Design review of a minibinder against a Listeria integrase-like domain

The target was an N-terminal phage integrase SAM-like domain-containing protein from Listeria monocytogenes, possibly a single domain of it. The site was a largely helical surface where nonpolar side chains lay among positively charged ones.

Target sequence: MLTDSNRLFSKLAEKWLEQYKNTVRKSTYVAQCLALNKHILPLFGRLKISKITISYCQKQVNDWNSYCKKFSNLIGLTSSIFKYALSIRLFRSNPMYSVIRPKRKKENRREKM

Starting minibinder, 81 residues: SSIFEFGVDVIEAMKSTRDPELKRLLMEGRRNGLEDYRERLLARGVTEEEFRRILRRMLRRLRERAGDYPEALRFLDELEQ

Modelled complex:
Amino acid sequence: MLTDSNRLFSKLAEKWLEQYKNTVRKSTYVAQCLALNKHILPLFGRLKISKITISYCQKQVNDWNSYCKKFSNLIGLTSSIFKYALSIRLFRSNPMYSVIRPKRKKENRREKM
Amino acid sequence: SSIFEFGVDVIEAMKSTRDPELKRLLMEGRRNGLEDYRERLLARGVTEEEFRRILRRMLRRLRERAGDYPEALRFLDELEQ
Repeated sequence: MLTDSNRLFSKLAEKWLEQYKNTVRKSTYVAQCLALNKHILPLFGRLKISKITISYCQKQVNDWNSYCKKFSNLIGLTSSIFKYALSIRLFRSNPMYSVIRPKRKKENRREKM
Repeated sequence: SSIFEFGVDVIEAMKSTRDPELKRLLMEGRRNGLEDYRERLLARGVTEEEFRRILRRMLRRLRERAGDYPEALRFLDELEQ
């Protein structure tokens, strides 16, 4: 029986990592696991994946942008776990696809105003 | 501070994962990072004994983050030897 308690983001992340580790070099796998554990799981891990909204994801992306140079990697990792949930039919849409991505080093934005 | 912060990240990841292969890879990465750190310090004139003192202080701080997690504590003991 599949319940909402079996659909935690952290559990899906764990399942995704089982297949992911066989598709990349070991050093990449370790680096991504460290990033996931440090920056993503504290914000998402205990949440039921069906309850995570676009608005919540946007807030976290904005937070990451304020302190993390590699915030694009965090977006990609998080999106990959949602994509996995879609592929096993536990979820209907990936909320990270609708997030507005901040630009890194925004020099040219002022020139266009 | 980045060598210490990496040590914290490794400990926290070891505590949160159930994958024994990830734990081994984390420990390997930490050993390699510490050896690289040691080599850089020795190249700048730090003695082996001075490095060992720095290492002991860092490991004491990391033991606090390991708490009662036995696998991390054993790993930190190994690093001190």

All structures and binding effects described here were computed, and it would take experiments to confirm them.

At the start, binder Phe6 and Leu26 rested against target Leu34, while binder Leu22 and Leu25 shared target Tyr29 and Val30. Binder Asp9 formed a salt bridge with target Lys38, and binder Asp19 and Glu21 did so with target Lys21. Each candidate made one change to the running best, initially this design.

The first candidate changed binder Ala13 to Ser in helix 1, where the alanine grazed target Leu34 and Asn37. Honestly, the mutant looked like a large step backward in predicted binding. It could not be placed confidently on the target and was dropped. A hydroxyl may have been costly to bury there, or serine may have weakened the helix.

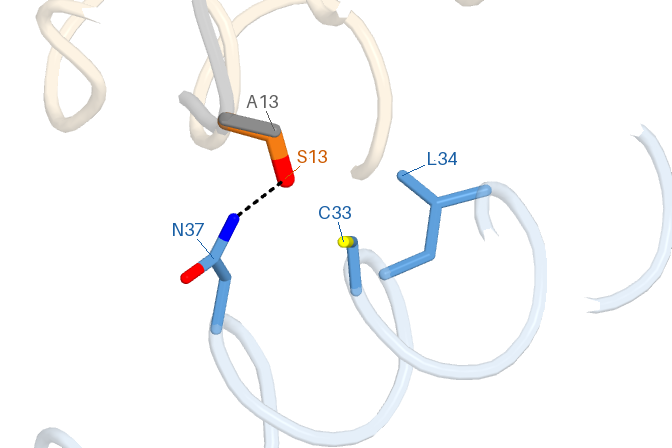
Binder Ala13 to Ser, with the old side chain in gray, the new one in orange, and target Cys33, Leu34 and Asn37 in blue. Only one of the repeated predictions is pictured each time, with dashes for its possible hydrogen bonds; the text follows the consensus of the predictions, so the two can differ.

The next changed binder Ala13 to Tyr, at the same spot beside target Leu34 and Asn37. Per the model, this probably lowered affinity sharply. Again no reliable bound arrangement emerged, and alanine stayed. With both a small polar residue and a large aromatic one disfavored, the position seemed to need something small and nonpolar.

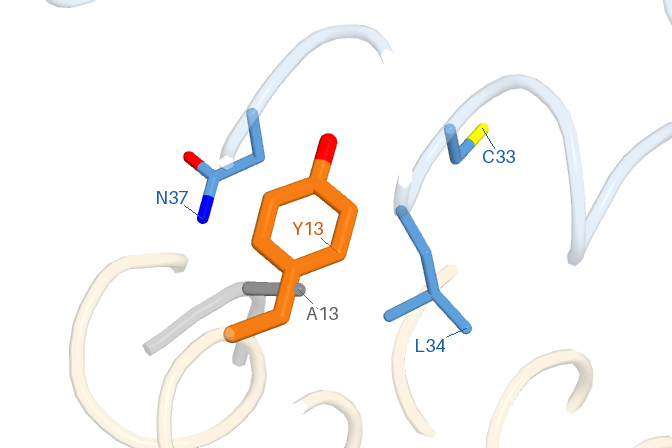
Binder Ala13 to Tyr, with target Cys33, Leu34 and Asn37.

In helix 2, binder Leu26 to Phe replaced a side chain that lay against target Leu34. Swapping in phenylalanine was predicted to leave a far weaker binder. The complex had no dependable geometry, perhaps because a rigid ring could not fit the space that leucine filled. Leucine was retained.

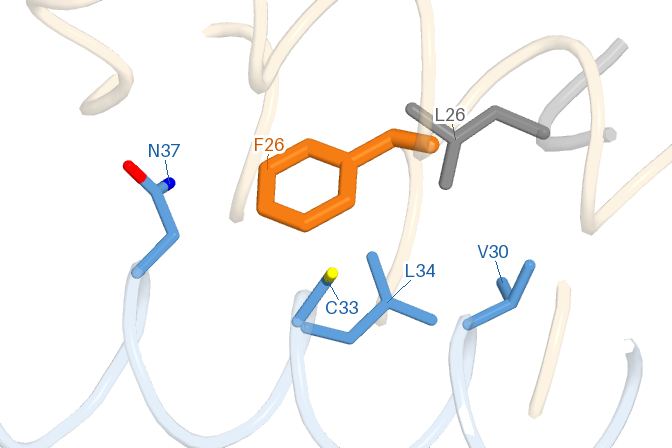
Binder Leu26 to Phe, with target Val30, Cys33, Leu34 and Asn37.

Further along helix 2, binder Asn32 to Glu altered a residue with no consistent target contact. The mutant was expected to bind more avidly than the running best, and took its place. Glu32 lay against target Arg25 and Ser27, formed a salt bridge with Arg25, and hydrogen-bonded to the Ser27 side chain and the backbone of Lys26 and Ser27. Its extra reach and negative charge probably suited this cluster of hydrogen-bond donors.

The binder also shifted, bringing its Phe6 onto target Val30 and Ala31 and its Asp9 onto target Leu34. It gave up the packing of Asp9 against target Lys38, the hydrogen bond from Ser16 to target Asn37, and the salt bridge from Asp19 to target Lys21.

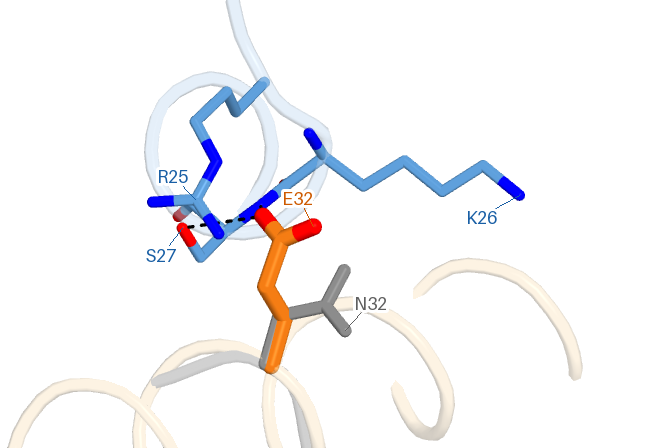
Binder Asn32 to Glu, with target Arg25, Lys26 and Ser27 and the old binder laid onto the new pose.

Binder Arg30 to Tyr, also in helix 2, replaced a residue that had no lasting hold on the target. When this change was applied, predicted binding went up, and it was carried forward. The tyrosine made no lasting contact either, so the contacts did not explain the gain. Removing a positive charge may have helped against this basic target.

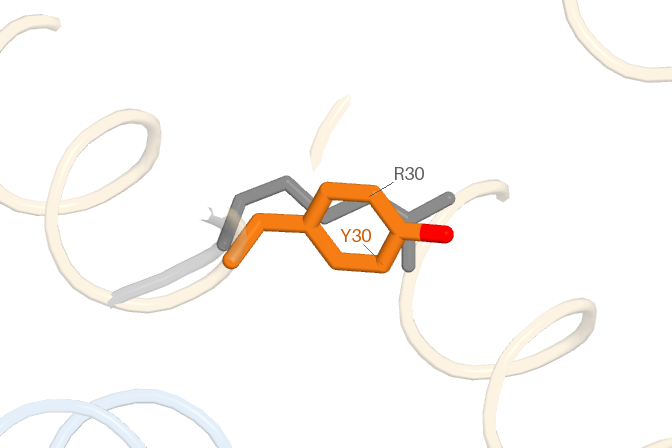
Binder Arg30 to Tyr, with no target residue close enough to be drawn.

Binder Val10 to Phe was tried in helix 1, where the valine brushed target Val30 and Leu34. Binding dropped, per the model, and valine stayed. Despite its size, phenylalanine only skimmed Leu34 and no longer reached Val30, suggesting that the added bulk had nowhere useful to go.

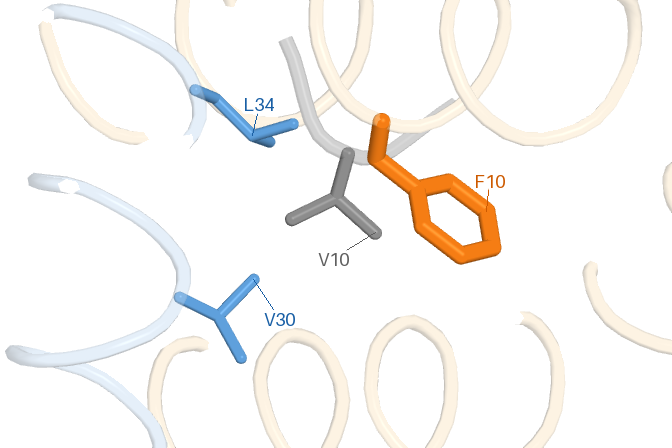
Binder Val10 to Phe, with target Val30 and Leu34.

Binder Phe6 to Trp enlarged the helix 1 ring that covered target Val30, Ala31 and Leu34. Frankly, the mutant looked like a major setback in the prediction, and it was set aside. Tryptophan lay on target Ser27, Val30 and Ala31, and both it and binder Asp9 lost their packing against target Leu34. Uncovering that leucine was a plausible cause.

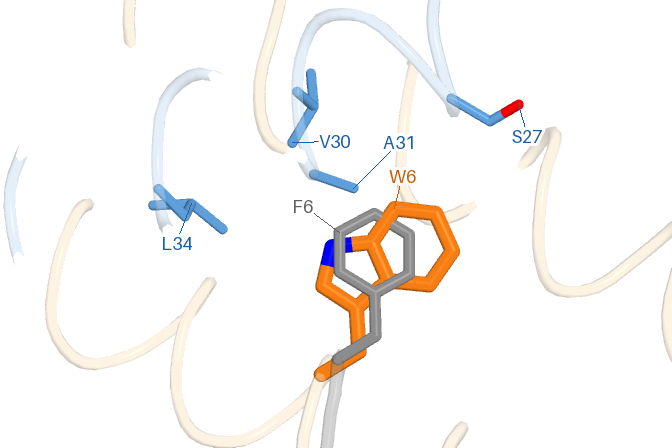
Binder Phe6 to Trp, with target Ser27, Val30, Ala31 and Leu34.

In helix 4, binder Pro70 to Glu changed a residue that did not engage the target. According to the model, this probably left affinity about the same. The glutamate also sat away from the interface, apparently too far for its charge to matter, and proline was kept.

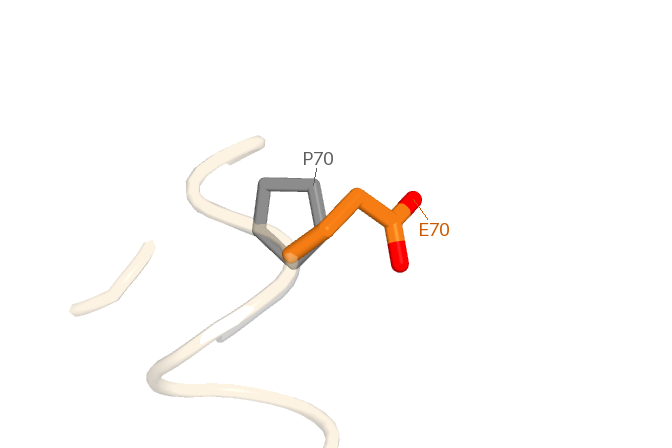
Binder Pro70 to Glu, with no target residue near enough to show.

Binder Glu32 to Arg reversed the charge on the side chain that held target Arg25, Lys26 and Ser27. Swapping in arginine left a much weaker binder in the model, so glutamate stayed. Arg32 found no stable partner, probably because the basic patch repelled it and it could not accept the same hydrogen bonds. The binder shifted and recovered its original contacts with target Lys38, Asn37 and Lys21, but its Phe6 came off target Val30, Ala31 and Leu34.

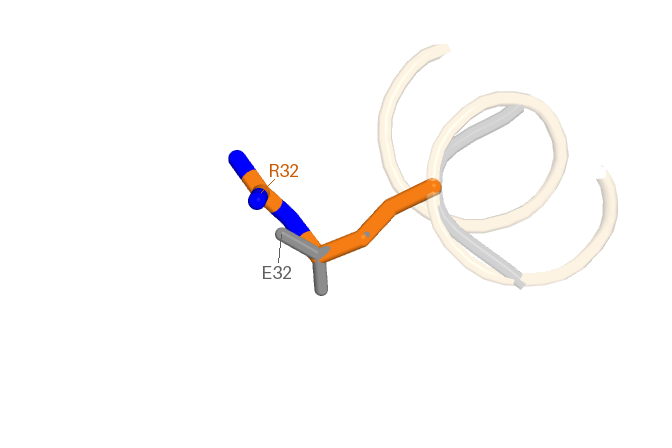
Binder Glu32 to Arg, with the old binder laid onto the new pose and no target residue close enough to be drawn.

Binder Leu22 to Trp changed a helix 2 residue that by then had no regular target contact. The mutant was predicted to bind more avidly than the running best, and replaced it. Trp22 settled against target Val30 and Cys33, and binder Met58 gained contact with target Met113, while binder Leu25 left target Lys26, Tyr29 and Val30. The large ring probably spanned a gap to the nonpolar patch that leucine no longer bridged.

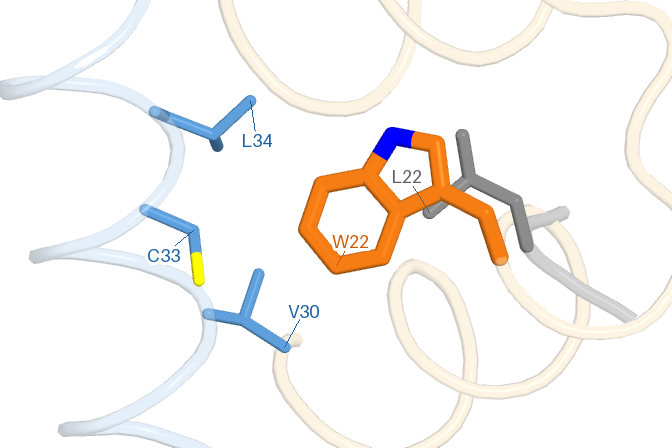
Binder Leu22 to Trp, with target Val30, Cys33 and Leu34.

Binder Leu26 to Lys put a charge where leucine pressed against target Leu34. With this change applied, predicted binding went down steeply, and leucine remained. No convincing bound position was found. Burying a charge was probably costly, and together with the phenylalanine result this suggested that both shape and nonpolar character mattered here.

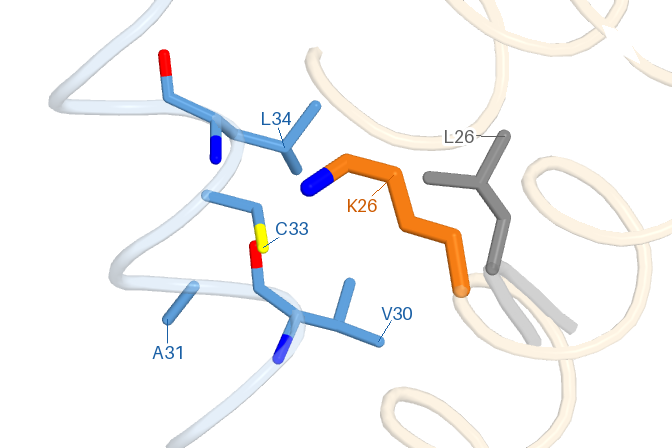
Binder Leu26 to Lys, laid onto the earlier design's pose, with target Val30, Ala31, Cys33 and Leu34.

Binder Ile3 to Arg was tried at the start of helix 1, where isoleucine leaned on target Met113. Modelled binding held steady, and the change was not adopted. Arginine made no persistent contact, while binder Leu25 regained target Lys26 and Tyr29. The isoleucine contact was apparently either minor or offset by that return.

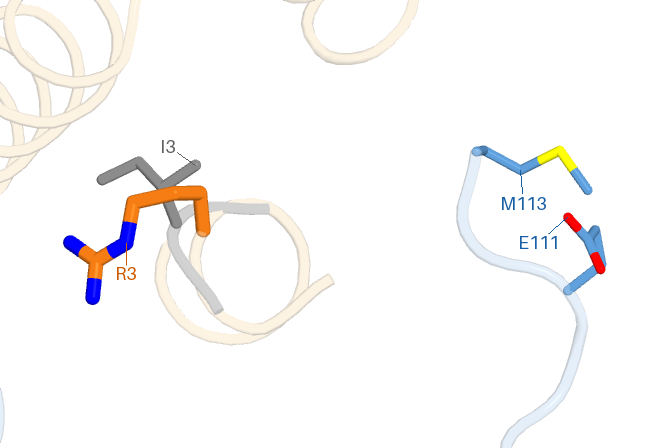
Binder Ile3 to Arg, with target Glu111 and Met113.

Binder Asp9 to Asn neutralized the helix 1 residue that lay on target Leu34 and formed a salt bridge with target Lys38. In the prediction, the mutant honestly looked like a wash, and aspartate stayed. Asparagine traded those contacts for a hydrogen bond to Lys38, so a neutral polar partner seemed sufficient.

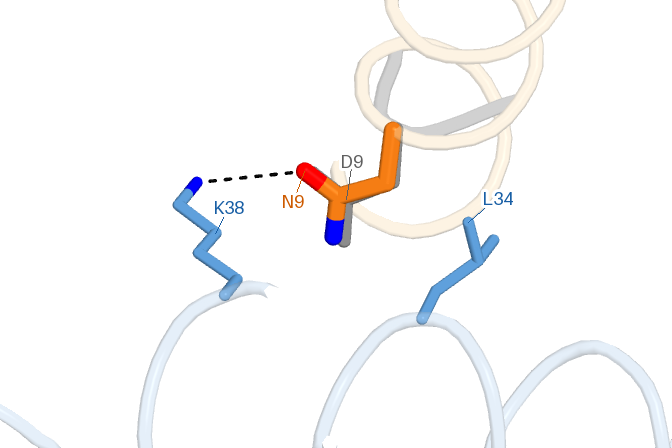
Binder Asp9 to Asn, with target Leu34 and Lys38.

In helix 2, binder Arg24 to Trp removed a positive charge that sat near target Lys26. Per the model, this probably did not alter affinity, and it was not kept. Tryptophan and binder Leu25 both lay against that lysine, but binder Glu28 lost its salt bridge to it. The gains and the loss may have cancelled.

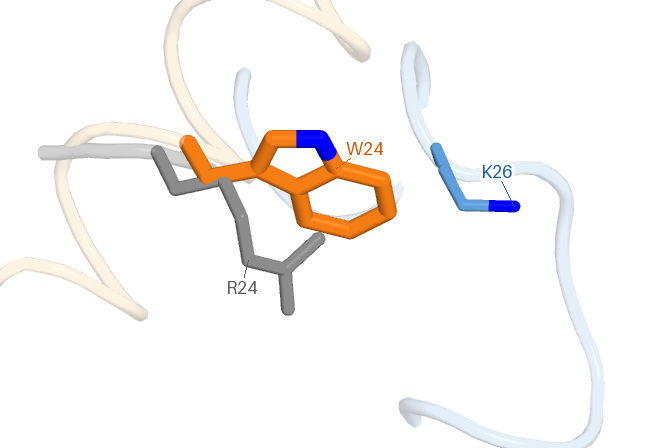
Binder Arg24 to Trp, with target Lys26.

Binder Arg24 to Leu replaced the same charge near target Lys26 with a smaller nonpolar group. Swapping in leucine was predicted to leave an about equally good binder, so arginine remained. Leu24 had no settled contact, though binder Leu25 returned to target Lys26 and Tyr29. Both changes at position 24 suggested that the neighboring positive charges cost little.

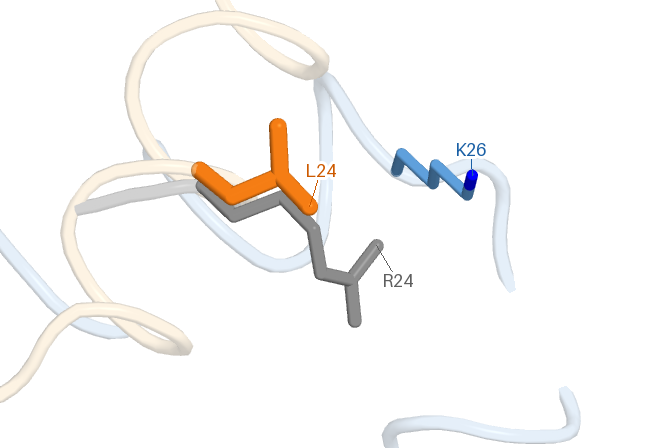
Binder Arg24 to Leu, with target Lys26.

In helix 3, binder Ile54 to Val shortened a side chain that touched target Met113. The mutant was expected to bind much as the running best did, and was not taken forward. Valine lost that contact, while binder Leu25 picked up target Lys26 and Tyr29. Met113 ended the target chain and may have been too mobile to contribute much.

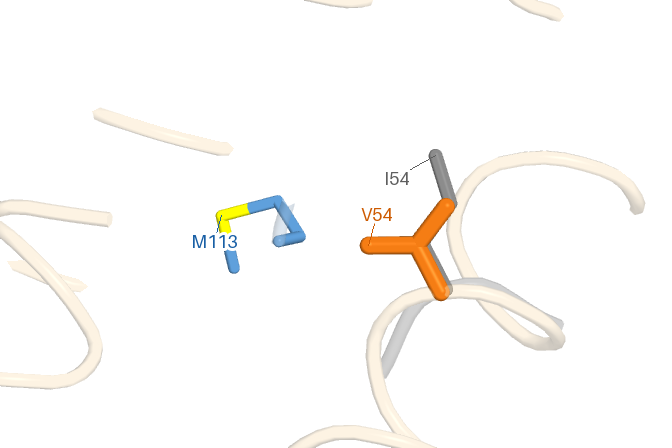
Binder Ile54 to Val, with target Met113.

Binder Phe4 to Glu put an acid at a helix 1 position with no sustained target contact. When it was applied, computed binding stayed flat, and phenylalanine was kept. Glutamate found no partner, and binder Met58 lost its contact with target Met113, again suggesting that this packing counted for little.

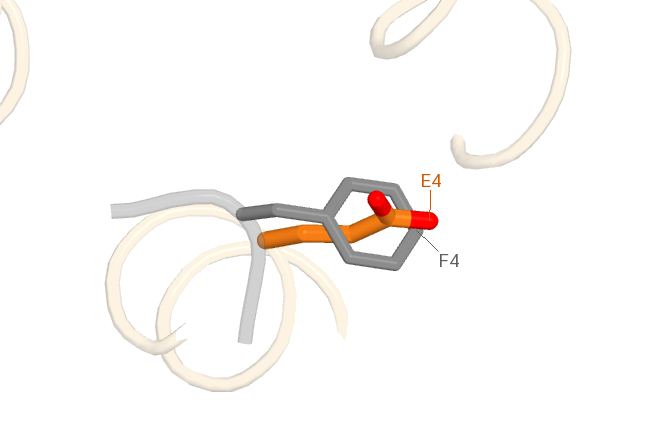
Binder Phe4 to Glu, with no target residue near enough to show.

Binder Leu25 to Glu was tried in helix 2, where the leucine of the running best rested against target Lys21. Binding held steady, per the model, and leucine stayed. Glutamate formed a salt bridge with that lysine, which may only have repaid the lost packing and the cost of drawing both charges out of water.

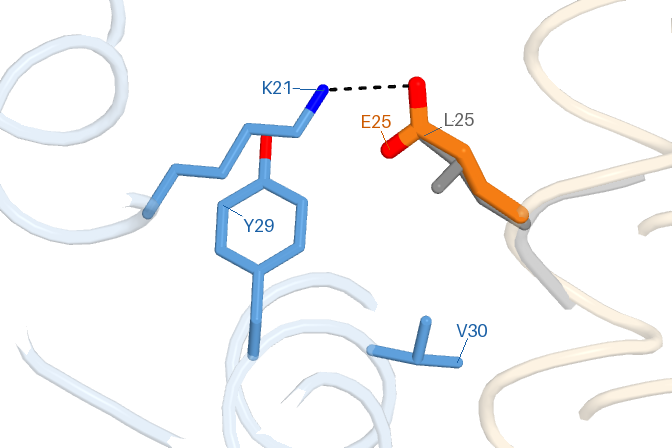
Binder Leu25 to Glu, with target Lys21, Tyr29 and Val30.

Binder Ser2 to Tyr enlarged a residue in the N-terminal loop that had no firm target contact. Honestly, the mutant looked like a wash in predicted binding, and serine was retained. Tyrosine only grazed target Ala31 and Lys70, probably too lightly to help.

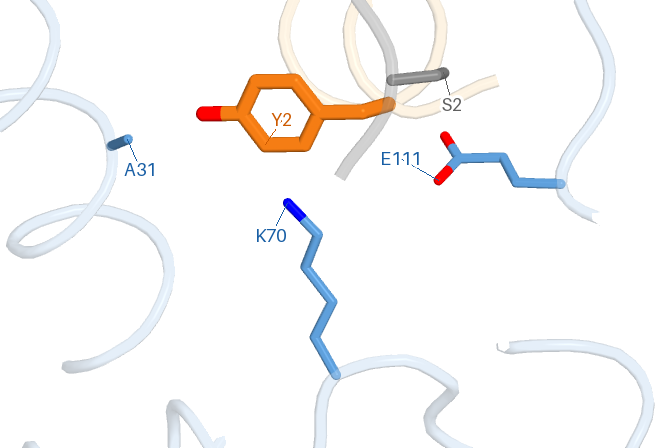
Binder Ser2 to Tyr, with target Ala31, Lys70 and Glu111.

The best design overall combined Asn32 to Glu, Arg30 to Tyr and Leu22 to Trp. It was predicted to bind far better than the starting design, and its interface was modelled with confidence.

Final sequence: SSIFEFGVDVIEAMKSTRDPEWKRLLMEGYREGLEDYRERLLARGVTEEEFRRILRRMLRRLRERAGDYPEALRFLDELEQ

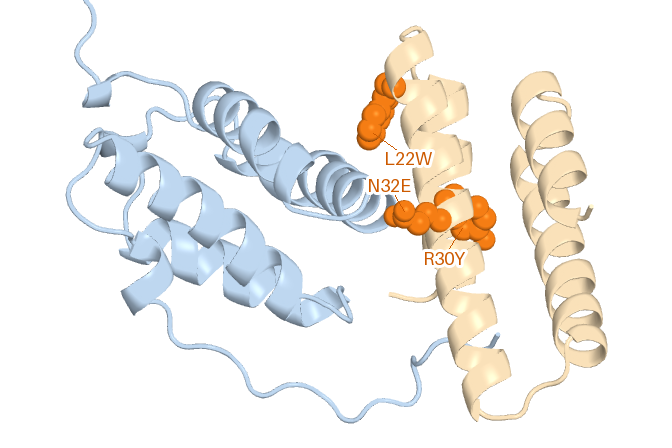
The whole final complex, with the target in pale blue, the binder in pale orange, and the side chains that differ from the start as orange spheres.

The predictions favored a binder that paired an acidic anchor with a closely fitted nonpolar face. The anchor was binder Glu32, which engaged target Arg25, Ser27 and the nearby backbone. Binder Glu28 and Asp36 added salt bridges to target Lys26 and Arg25, respectively, though neither acid was varied. Over target Val30, Ala31, Cys33 and Leu34, the preferred binder residues were phenylalanine at 6, tryptophan at 22 and leucine at 26, with the small Val10 and Ala13 beside them. Tyrosine was preferred to arginine at binder position 30, for reasons the contacts left open.

The edges were more tolerant. Binder position 9 accepted an acid or an amide opposite target Lys38, and the single changes at binder positions 2, 3, 4, 24, 25, 54 and 70 made little predicted difference. What the predictions argued against in the binder was a positive charge at 32, a lysine or an aromatic ring at 26, a polar or large residue at 13, and added bulk at 6 or 10.